User: The target is ribonuclease P protein component from unclassified Acidobacteriota.

Target sequence: MPGPDAHQERSSRSQTQACQGSQATHRVKGDARYRPQDRIRTRSEYKVIYDKGQRIPSASFVLFVMRNAVGRPRLGITATRRIGGAVQRNRAKRLVREIFRRHKADIDSVDIVVNARAALPGAVYARLEAEFLSRLRQFRRKTP

Starting antibody Fv, numbered sequentially along each chain: VH: QVQLQESGPGLVAPSQSLSITCTVSGFILAWSNINWVRQPPGKGLEWLGMIRLNGDTAYNSALKSRLSISKDNSKSQVFLKMNSLHTDDTARYYCARSQLYNLEYWGQGTTLTVSS VL: DIVLTQSPASLSASVGETVTITCRASGNLNYDLAWYQQKQGKSPQLLVYYAKDLEDGVPSRFSGSGSGTQYSLKINSLQPEDFGSYYCQHGDPSSLTFGGGTKLEIK

A model of the two together, with the target as the first chain:
């Protein structure tokens, strides 16, 4: 069951900053952020989840889900060139991260790896959200 | 083996306070979200509030001023406190574990009667 | 605040019949609607989540459907054990709410 590493390399991106400095408040959504502690980051972490996690396939992605002991949900995303170029891969990551941020306070203490499929970057957000939550609920939690 | 069990005083006078304990087993409370739901006799279900794995709480807005939910992870216990009881607080009180807003495991409930 | 309105409030039916219970929401639920069964004297049990997905162990004669603000639970070929009360439920990060319930009685 070889899983390719997530392509985490930052593409060089210029951010077009809005010129509106008219006191727009910076919104800090503490609990809604995708913070460093929310991330599955290392290849060894991904490998454990791919090897021992429950595989839950779906139209837009495959989930790999495994209970963790850190007391919060964590998210990893893998998006290979099979789903498209850098724009498509980054879009896939943004969509999944947004869904996770919205619901993370109410997800159990699990590690979730989302292995993106070609349909993911083009998915309508509401349908992708429903798909993600439905599949995550199929995770069969055993007694601790 | 997931189990939730409520225990409370059974009978309480009006204007007093209620304290109900939910004791859980077969899962780790610190990794789970727990809700309180009540059901007056012959009536429907009413969500009271929840406590999240991280200790954050949310409450039914109509009852918020009278409710407090807390927990002790080391004892696997969740506590519901309700102040200023009325006779219409008479109900069966349940605790339930949720995942993604759905109540997948429920206790058997404990009955509270508020009567002079 | 989302309000859920169930209909009918009560329903009489015979074993073998097919019934449909509806749940109407005051706003778009984006499929985030669950159904619970409560048999007399017992705790509620989750039947359906995300509008149409069956909880493990729930018979296939139950099916959920709907989108937006309109959702339904259908019970094909009623069995004696299906009589009781049914509740729809929606939740989001701030709150959970139940419909008023539908009591399904044997005719």
């Amino acid at each position: 069951m070889p899983g390719p590493d997530a392509h985490q390399e930052r593409s060089s991106r210029s951010q077009t900053q809005a010129c509106q400095g008219s006191q727009a408040t910076h919104r800090v959504k503490g609990d809604a952020r995708y913070r460093p502690q929310d991330r599955i980051r290392t290849r060894s972490e991904y490998k454990v989840i791919y090897d021992k996690g429950q595989r839950i396939p779906s139209a837009s992605f495959v989930l790999f889900v495994m209970r963790n002991a850190v007391g919060r949900p964590r998210l990893g995303i893998t998006a290979t060139r099979r789903i498209g170029g850098a724009v498509q891969r980054n879009r896939a990551k943004r969509l999944v991260r947004e869904i996770f941020r919205r619901h993370k306070a109410d997800i159990d203490s699990v590690d979730i790896v989302v292995n993106a499929r070609a349909a993911l970057p083009g998915a309508v957000y509401a349908r992708l959200e429903a798909e993600f939550l439905s599949r995550l609920r199929q995770f069969r939690r055993k007694t601790p | 083996q997931v189990q939730l069990q409520e225990s409370g005083p059974g009978l309480v006078a009006p204007s007093q306070s209620l304290s109900i304990t939910c004791t859980v087993s077969g899962f780790i409370l610190a990794w789970s979200n727990i809700n309180w739901v009540r059901q007056p006799p012959g009536k429907g279900l009413e969500w009271l509030g929840m406590i999240r794995l991280n200790g954050d709480t949310a409450y039914n807005s109509a009852l918020k001023s009278r409710l407090s939910i807390s927990k002790d992870n080391s004892k696997s216990q969740v506590f519901l406190k309700m102040n200023s009881l009325h006779t219409d607080d008479t109900a069966r009180y349940y605790c339930a574990r949720s995942q993604l807003y759905n109540l997948e495991y429920w206790g058997q409930g404990t009955t509270l009667t508020v009567s002079s | 605040d989302i309000v859920l309105t169930q209909s009918p409030a009560s329903l009489s039916a015979s074993v073998g019949e097919t019934v449909t219970i509806t749940c109407r929401a005051s706003g778009n639920l984006n499929y985030d609607l669950a159904w619970y069964q409560q048999k007399q004297g017992k705790s509620p049990q989750l039947l359906v989540y995300y509008a149409k997905d069956l909880e493990d162990g729930v018979p296939s004669r139950f099916s959920g459907s709907g989108s937006g603000t309109q959702y339904s639970l259908k019970i094909n070929s009623l069995q004696p054990e299906d009589f009781g009360s049914y509740y729809c439920q929606h939740g989001d990060p701030s709150s959970l709410t139940f419909g008023g319930g539908t009591k399904l009685e044997i005719k």

All structures and binding outcomes here are computational estimates, and none has been measured.

The first trial is VH L100→F in CDR-H3. The leucine lies against the target's I107, L133, L136 and R137, and its backbone hydrogen-bonds to D106 and R137. What does phenylalanine do?

Model: Predicted affinity decreases sharply, and no reliable bound arrangement emerges. Both residues are hydrophobic, so shape is the likely problem: a rigid ring may not fit where the branched leucine does. The starting design remains the running best.

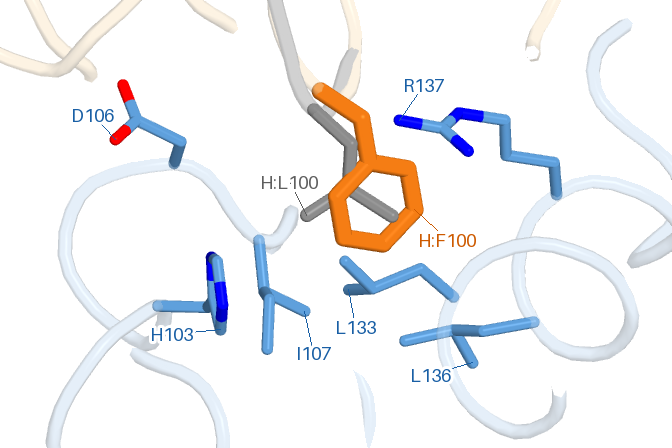
VH L100→F near the target's D106, I107, L133, L136 and R137, with the old side chain gray, the new one orange and target residues blue. Only one of the repeated predictions is pictured each time, with dashes for its possible hydrogen bonds; some don't hold up in repeat predictions, and the text doesn't count them.

User: What about VH M50→Y, VH R52→L and VL D56→W together? In CDR-H2, M50 grazes the target's D106, while R52 forms a salt bridge with it and touches A105. VL D56 has no lasting target contact.

Model: The combination is predicted to impair binding severely, leaving the placement of the Fv uncertain. Leucine cannot keep the salt bridge, which is one plausible cause, but either new aromatic residue could also contribute.

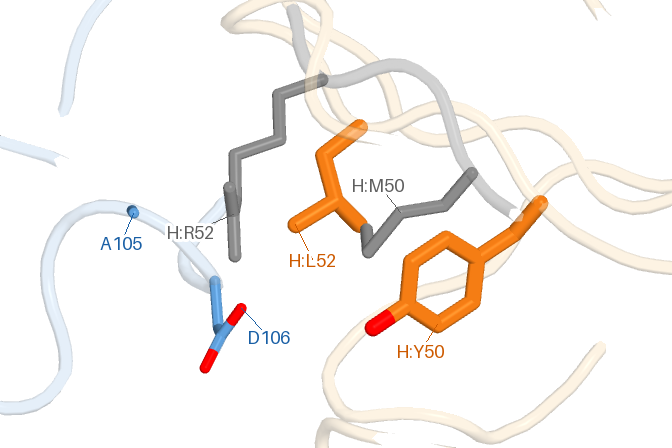
VH R52→L and VH M50→Y beside the target's A105 and D106.

User: How does VH W31→R fare? This CDR-H1 tryptophan rests on the target's R67, A69 and S109.

Model: Predicted affinity increases greatly, and this becomes the running best. The arginine forms a salt bridge with the target's D108, which probably outweighs its closeness to the like-charged R67.

The Fv also shifts. VH Y101 gains contact with the target's L133, VL N30 with R127 and VL Y50 with E131. VH L53 leaves D108, and hydrogen bonds from the VH L100 backbone to D106 and from VL D53 to S134 are lost. The benefit may therefore reflect the new fit as well as the charge pair.

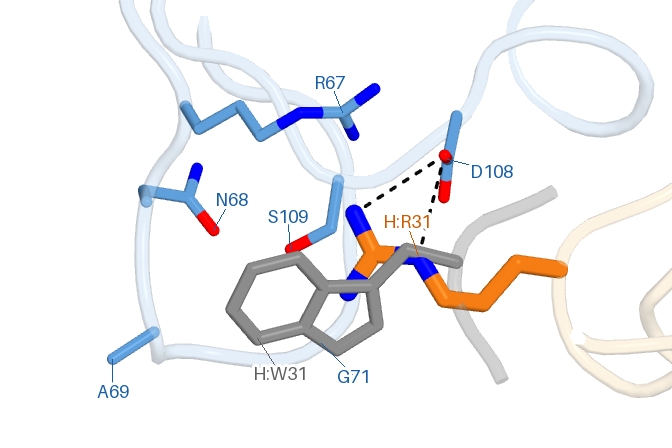
VH W31→R among the target's R67, A69, D108 and S109.

User: With VH R31 kept, the next trial combines VH S32→L, VL E55→D and VL P93→L. S32 makes no steady contact, E55 pairs with the target's R141, and P93 in CDR-L3 sits against its R102 and H103. What happens?

Model: There is a large drop in predicted affinity, with no dependable model of the complex. Aspartate may be too short to reach R141, and replacing proline could loosen CDR-L3, but the three effects cannot be separated.

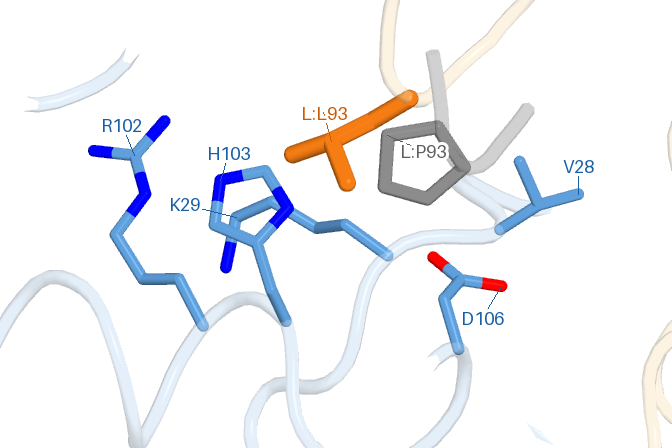
VL P93→L near the target's R102, H103 and D106.

User: And VH L100→F on the running best? Here the leucine touches the target's D106, L133, L136 and R137, with a backbone hydrogen bond to R137.

Model: It is again predicted to impair binding severely, and the Fv finds no convincing position. The same result in both backgrounds suggests that this patch has little room for the ring.

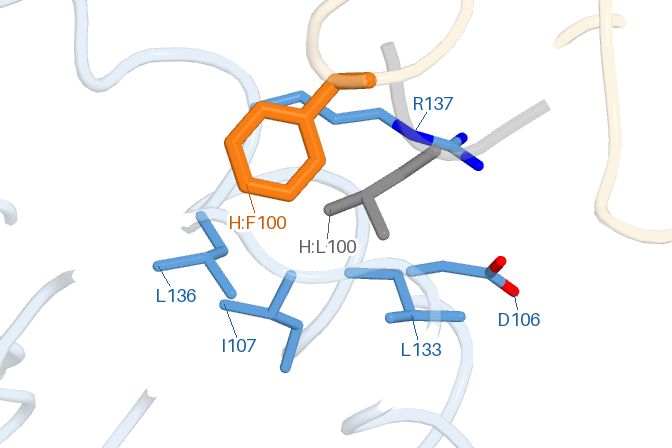
VH L100→F among the target's D106, L133, L136 and R137.

User: What follows from VH N102→R? This CDR-H3 asparagine touches the target's R137 and hydrogen-bonds to it.

Model: Predicted affinity falls steeply, and the bound geometry becomes uncertain. A small polar partner for R137 gives way to a much longer, positive side chain, so crowding and repulsion are both plausible.

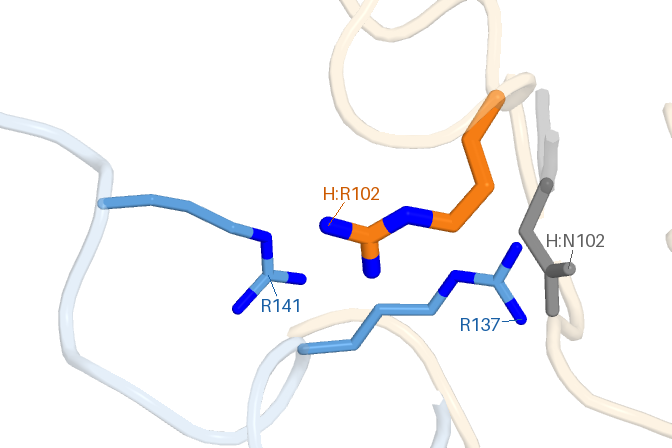
VH N102→R beside the target's R137 and R141.

User: Then comes VH L53→D in CDR-H2, where the leucine lies against the target's D106. What is the prediction?

Model: A large decrease in predicted affinity, without a trustworthy pose. The change would put a negative charge by the target's acidic D106 and D108, and it gives up leucine's packing surface. Either could explain the loss.

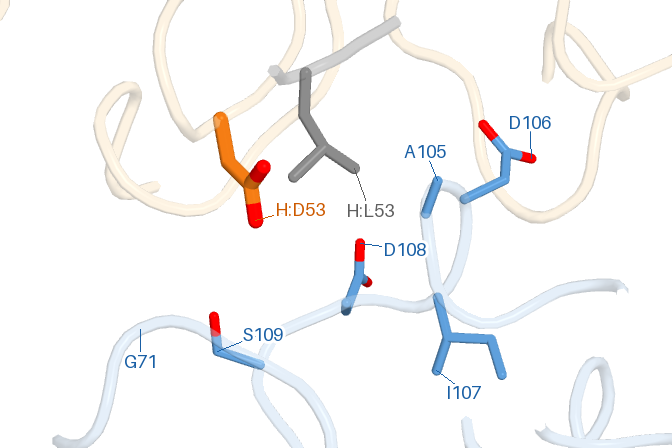
VH L53→D near the target's D106, I107 and D108.

User: Suppose VH R52→L comes with VH A58→Y and VH E104→Y. R52 contacts the target's A105 and forms the D106 salt bridge, A58 has no regular contact, and E104 only brushes R141.

Model: This set is predicted to impair binding greatly and yields no reliable complex. Both variants carrying VH R52→L fare badly, which points toward the D106 salt bridge, though neither tests it alone.

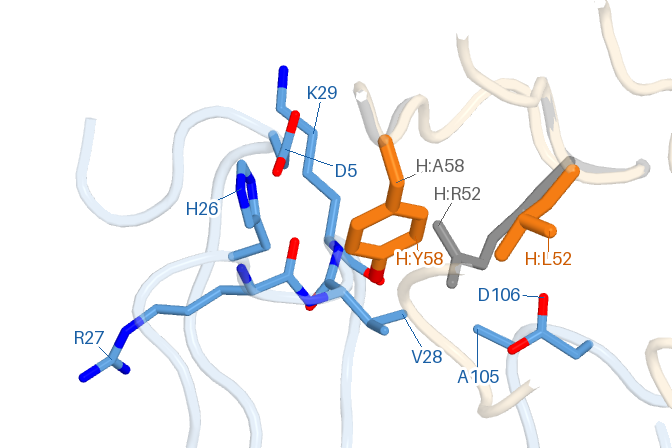
VH R52→L and VH A58→Y, with the variant laid onto the earlier design's pose, near the target's H26, R27, A105 and D106.

User: How about VH S98→D, VH L100→N and VL N30→D? S98 has no stable contact, L100 meets the target's D106, L133, L136 and R137, and N30 in CDR-L1 touches its A126 and R127.

Model: Predicted affinity decreases markedly, and no clear binding position remains. Polar asparagine would be a poor partner for the target's two leucines, although the new aspartates may share responsibility.

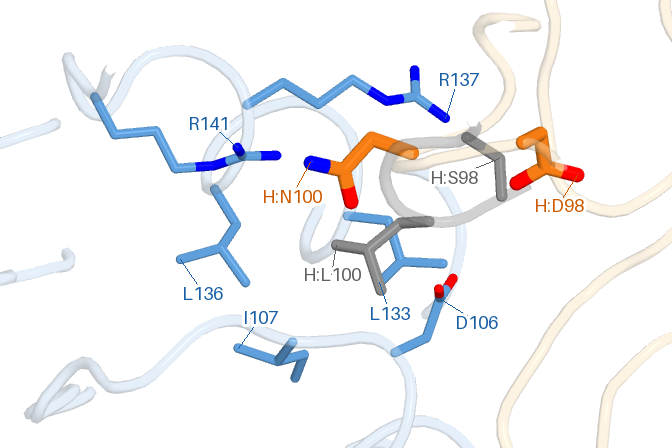
VH L100→N and VH S98→D near the target's L133, L136, R137 and R141.

User: What does VL L29→V do? This CDR-L1 leucine makes only glancing contact with the target's A130.

Model: It is predicted to impair binding substantially. The valine has no steady target contact, VL Y31 gains one with the target's R127, and VH D56 loses a hydrogen bond to the target's G30 backbone. These differences do not readily explain so large a loss. The leucine may help support its loop.

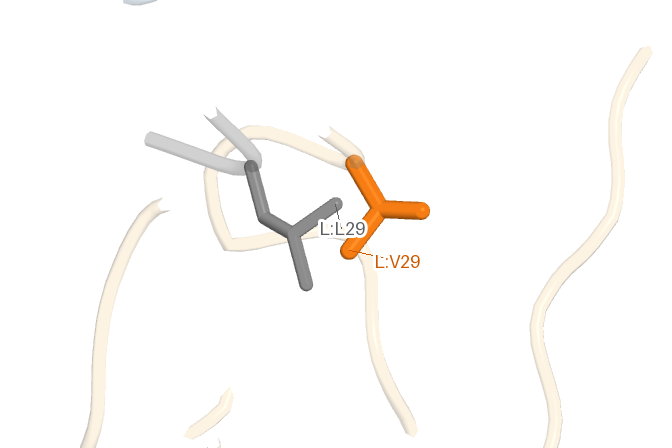
VL L29→V, with no target residue close enough to be drawn.

User: Next is VL Y50→K in CDR-L2. The tyrosine covers the target's A130, E131 and S134. How does lysine compare?

Model: Predicted affinity is far lower. The lysine touches the target's L133 and S134 but forms no salt bridge with E131. VH E104 and VL E55 gain salt bridges to R137, and VL N30 gains a hydrogen bond to the A126 backbone. However, VH L100 loses its D106 contact and its hydrogen bond to R137, and VH Y101 leaves L133. The broad ring probably seats the Fv on this helix better than a flexible, charged chain does.

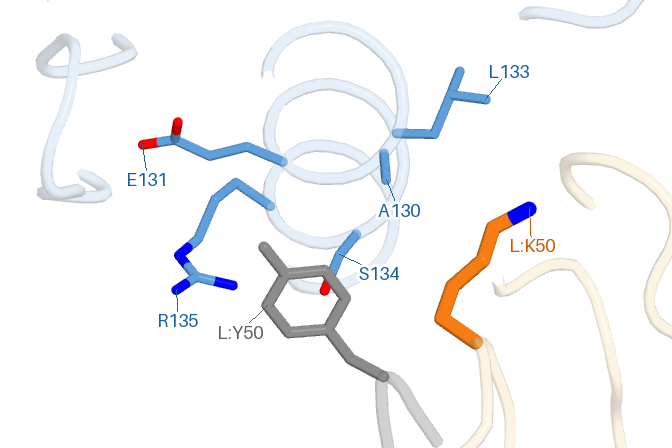
VL Y50→K beside the target's A130, E131, L133 and S134.

User: And VH Q99→T, in CDR-H3, where the glutamine leans on the target's R137?

Model: Predicted affinity increases, making this the running best. Threonine keeps the R137 contact and adds one with the target's R140. Its compact, branched side chain may fit more snugly against the two arginines.

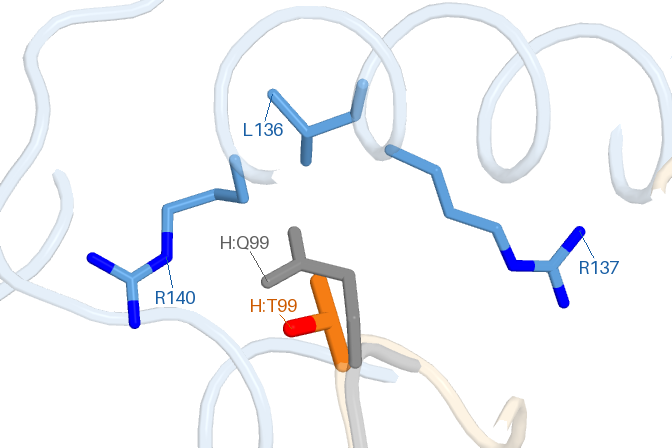
VH Q99→T near the target's L136, R137 and R140.

User: On top of VH R31 and T99 come VH S32→Y, VH I34→V and VL D32→L. The two CDR-H1 residues make no lasting target contact, while VL D32 forms a salt bridge with the target's R137. What results?

Model: The trio is predicted to improve binding, and all three carry forward into the running best. VH Y32 hydrogen-bonds to the target's T143 and to the backbones of R140 and T143, and it packs against P144. VH V34 stays clear of the target, and VL L32 just grazes L133.

The pose shifts, with VH E104 now pairing with the target's R137, VH R31 packing against R67 and VL Y31 reaching A126. VH L100 and N102 lose their hydrogen bonds to R137, and VH Y101 loses contact with L133. The tyrosine's hold on the target's C-terminal end is an appealing explanation, but no variant isolates it.

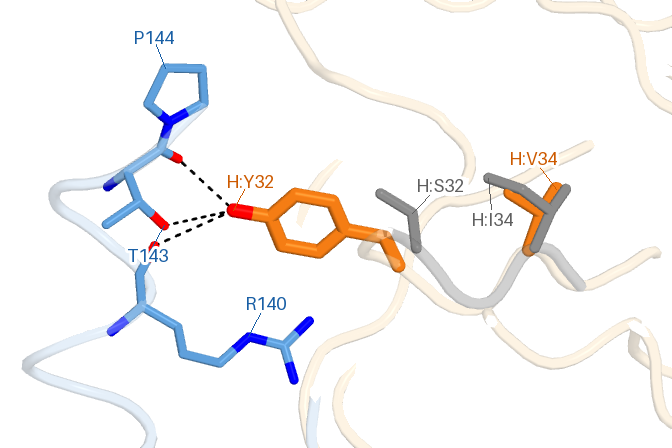
VH S32→Y and VH I34→V, with the old binder laid onto the new pose, near the target's R140, T143 and P144.

User: What about VH N102→Y? In the running best, the asparagine still lies against the target's R137.

Model: Here predicted affinity decreases. The tyrosine makes only marginal contact with R137. Since arginine also fared poorly at this position, a small side chain seems to fit best.

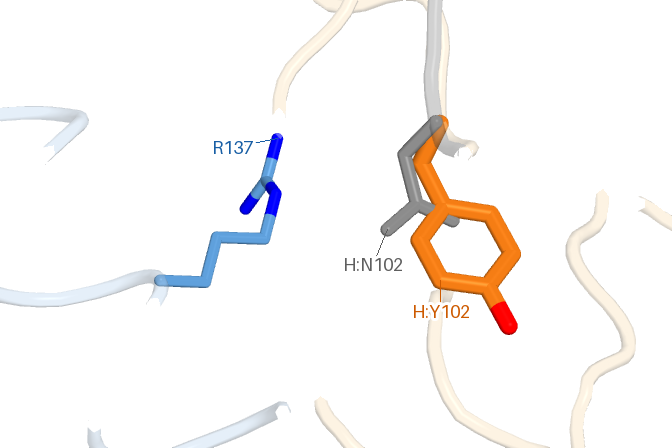
VH N102→Y beside the target's R137.

User: Which design is best overall?

Model: It is the one carrying VH W31→R, VH S32→Y, VH I34→V, VH Q99→T and VL D32→L. Its predicted affinity is far above that of the start, and its interface is modelled with confidence.

Final sequence: VH: QVQLQESGPGLVAPSQSLSITCTVSGFILARYNVNWVRQPPGKGLEWLGMIRLNGDTAYNSALKSRLSISKDNSKSQVFLKMNSLHTDDTARYYCARSTLYNLEYWGQGTTLTVSS VL: DIVLTQSPASLSASVGETVTITCRASGNLNYLLAWYQQKQGKSPQLLVYYAKDLEDGVPSRFSGSGSGTQYSLKINSLQPEDFGSYYCQHGDPSSLTFGGGTKLEIK

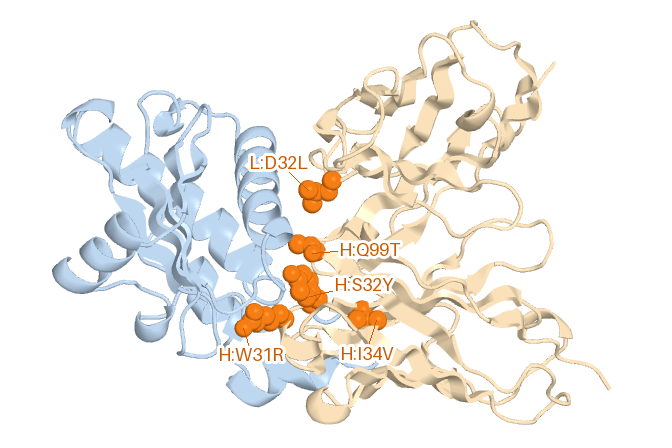
The whole final complex, with the target pale blue, the binder pale orange and side chains that differ from the start as orange spheres.

User: What does this target want from a binder?

Model: At the target's acidic loop around D106 and D108, the predictions favor positive and hydrogen-bonding partners. VH R52 forms a salt bridge with D106, VH N33 and Y101 hydrogen-bond to it, and VH L53 packs alongside. Arginine is favored over tryptophan at VH 31, though in the final pose it packs against D108 and R67 without the earlier salt bridge.

Along the target's helix, they favor close fit: leucine at VH 100 against L133 and L136, tyrosine at VL 50 against L133 and S134, and compact polar residues at VH 99 and 102 beside R137. Acidic VH E104 and VL E55 both pair with R137, and VL E55 also with R141. At the edges, VL D92 pairs with R102 and VH Y32 reaches T143 and P144, though neither is tested alone.

The predictions disfavor phenylalanine at VH 100, large residues at VH 102, aspartate at VH 53, lysine at VL 50 and valine at VL 29. Less directly, they also argue against giving up the arginine at VH 52.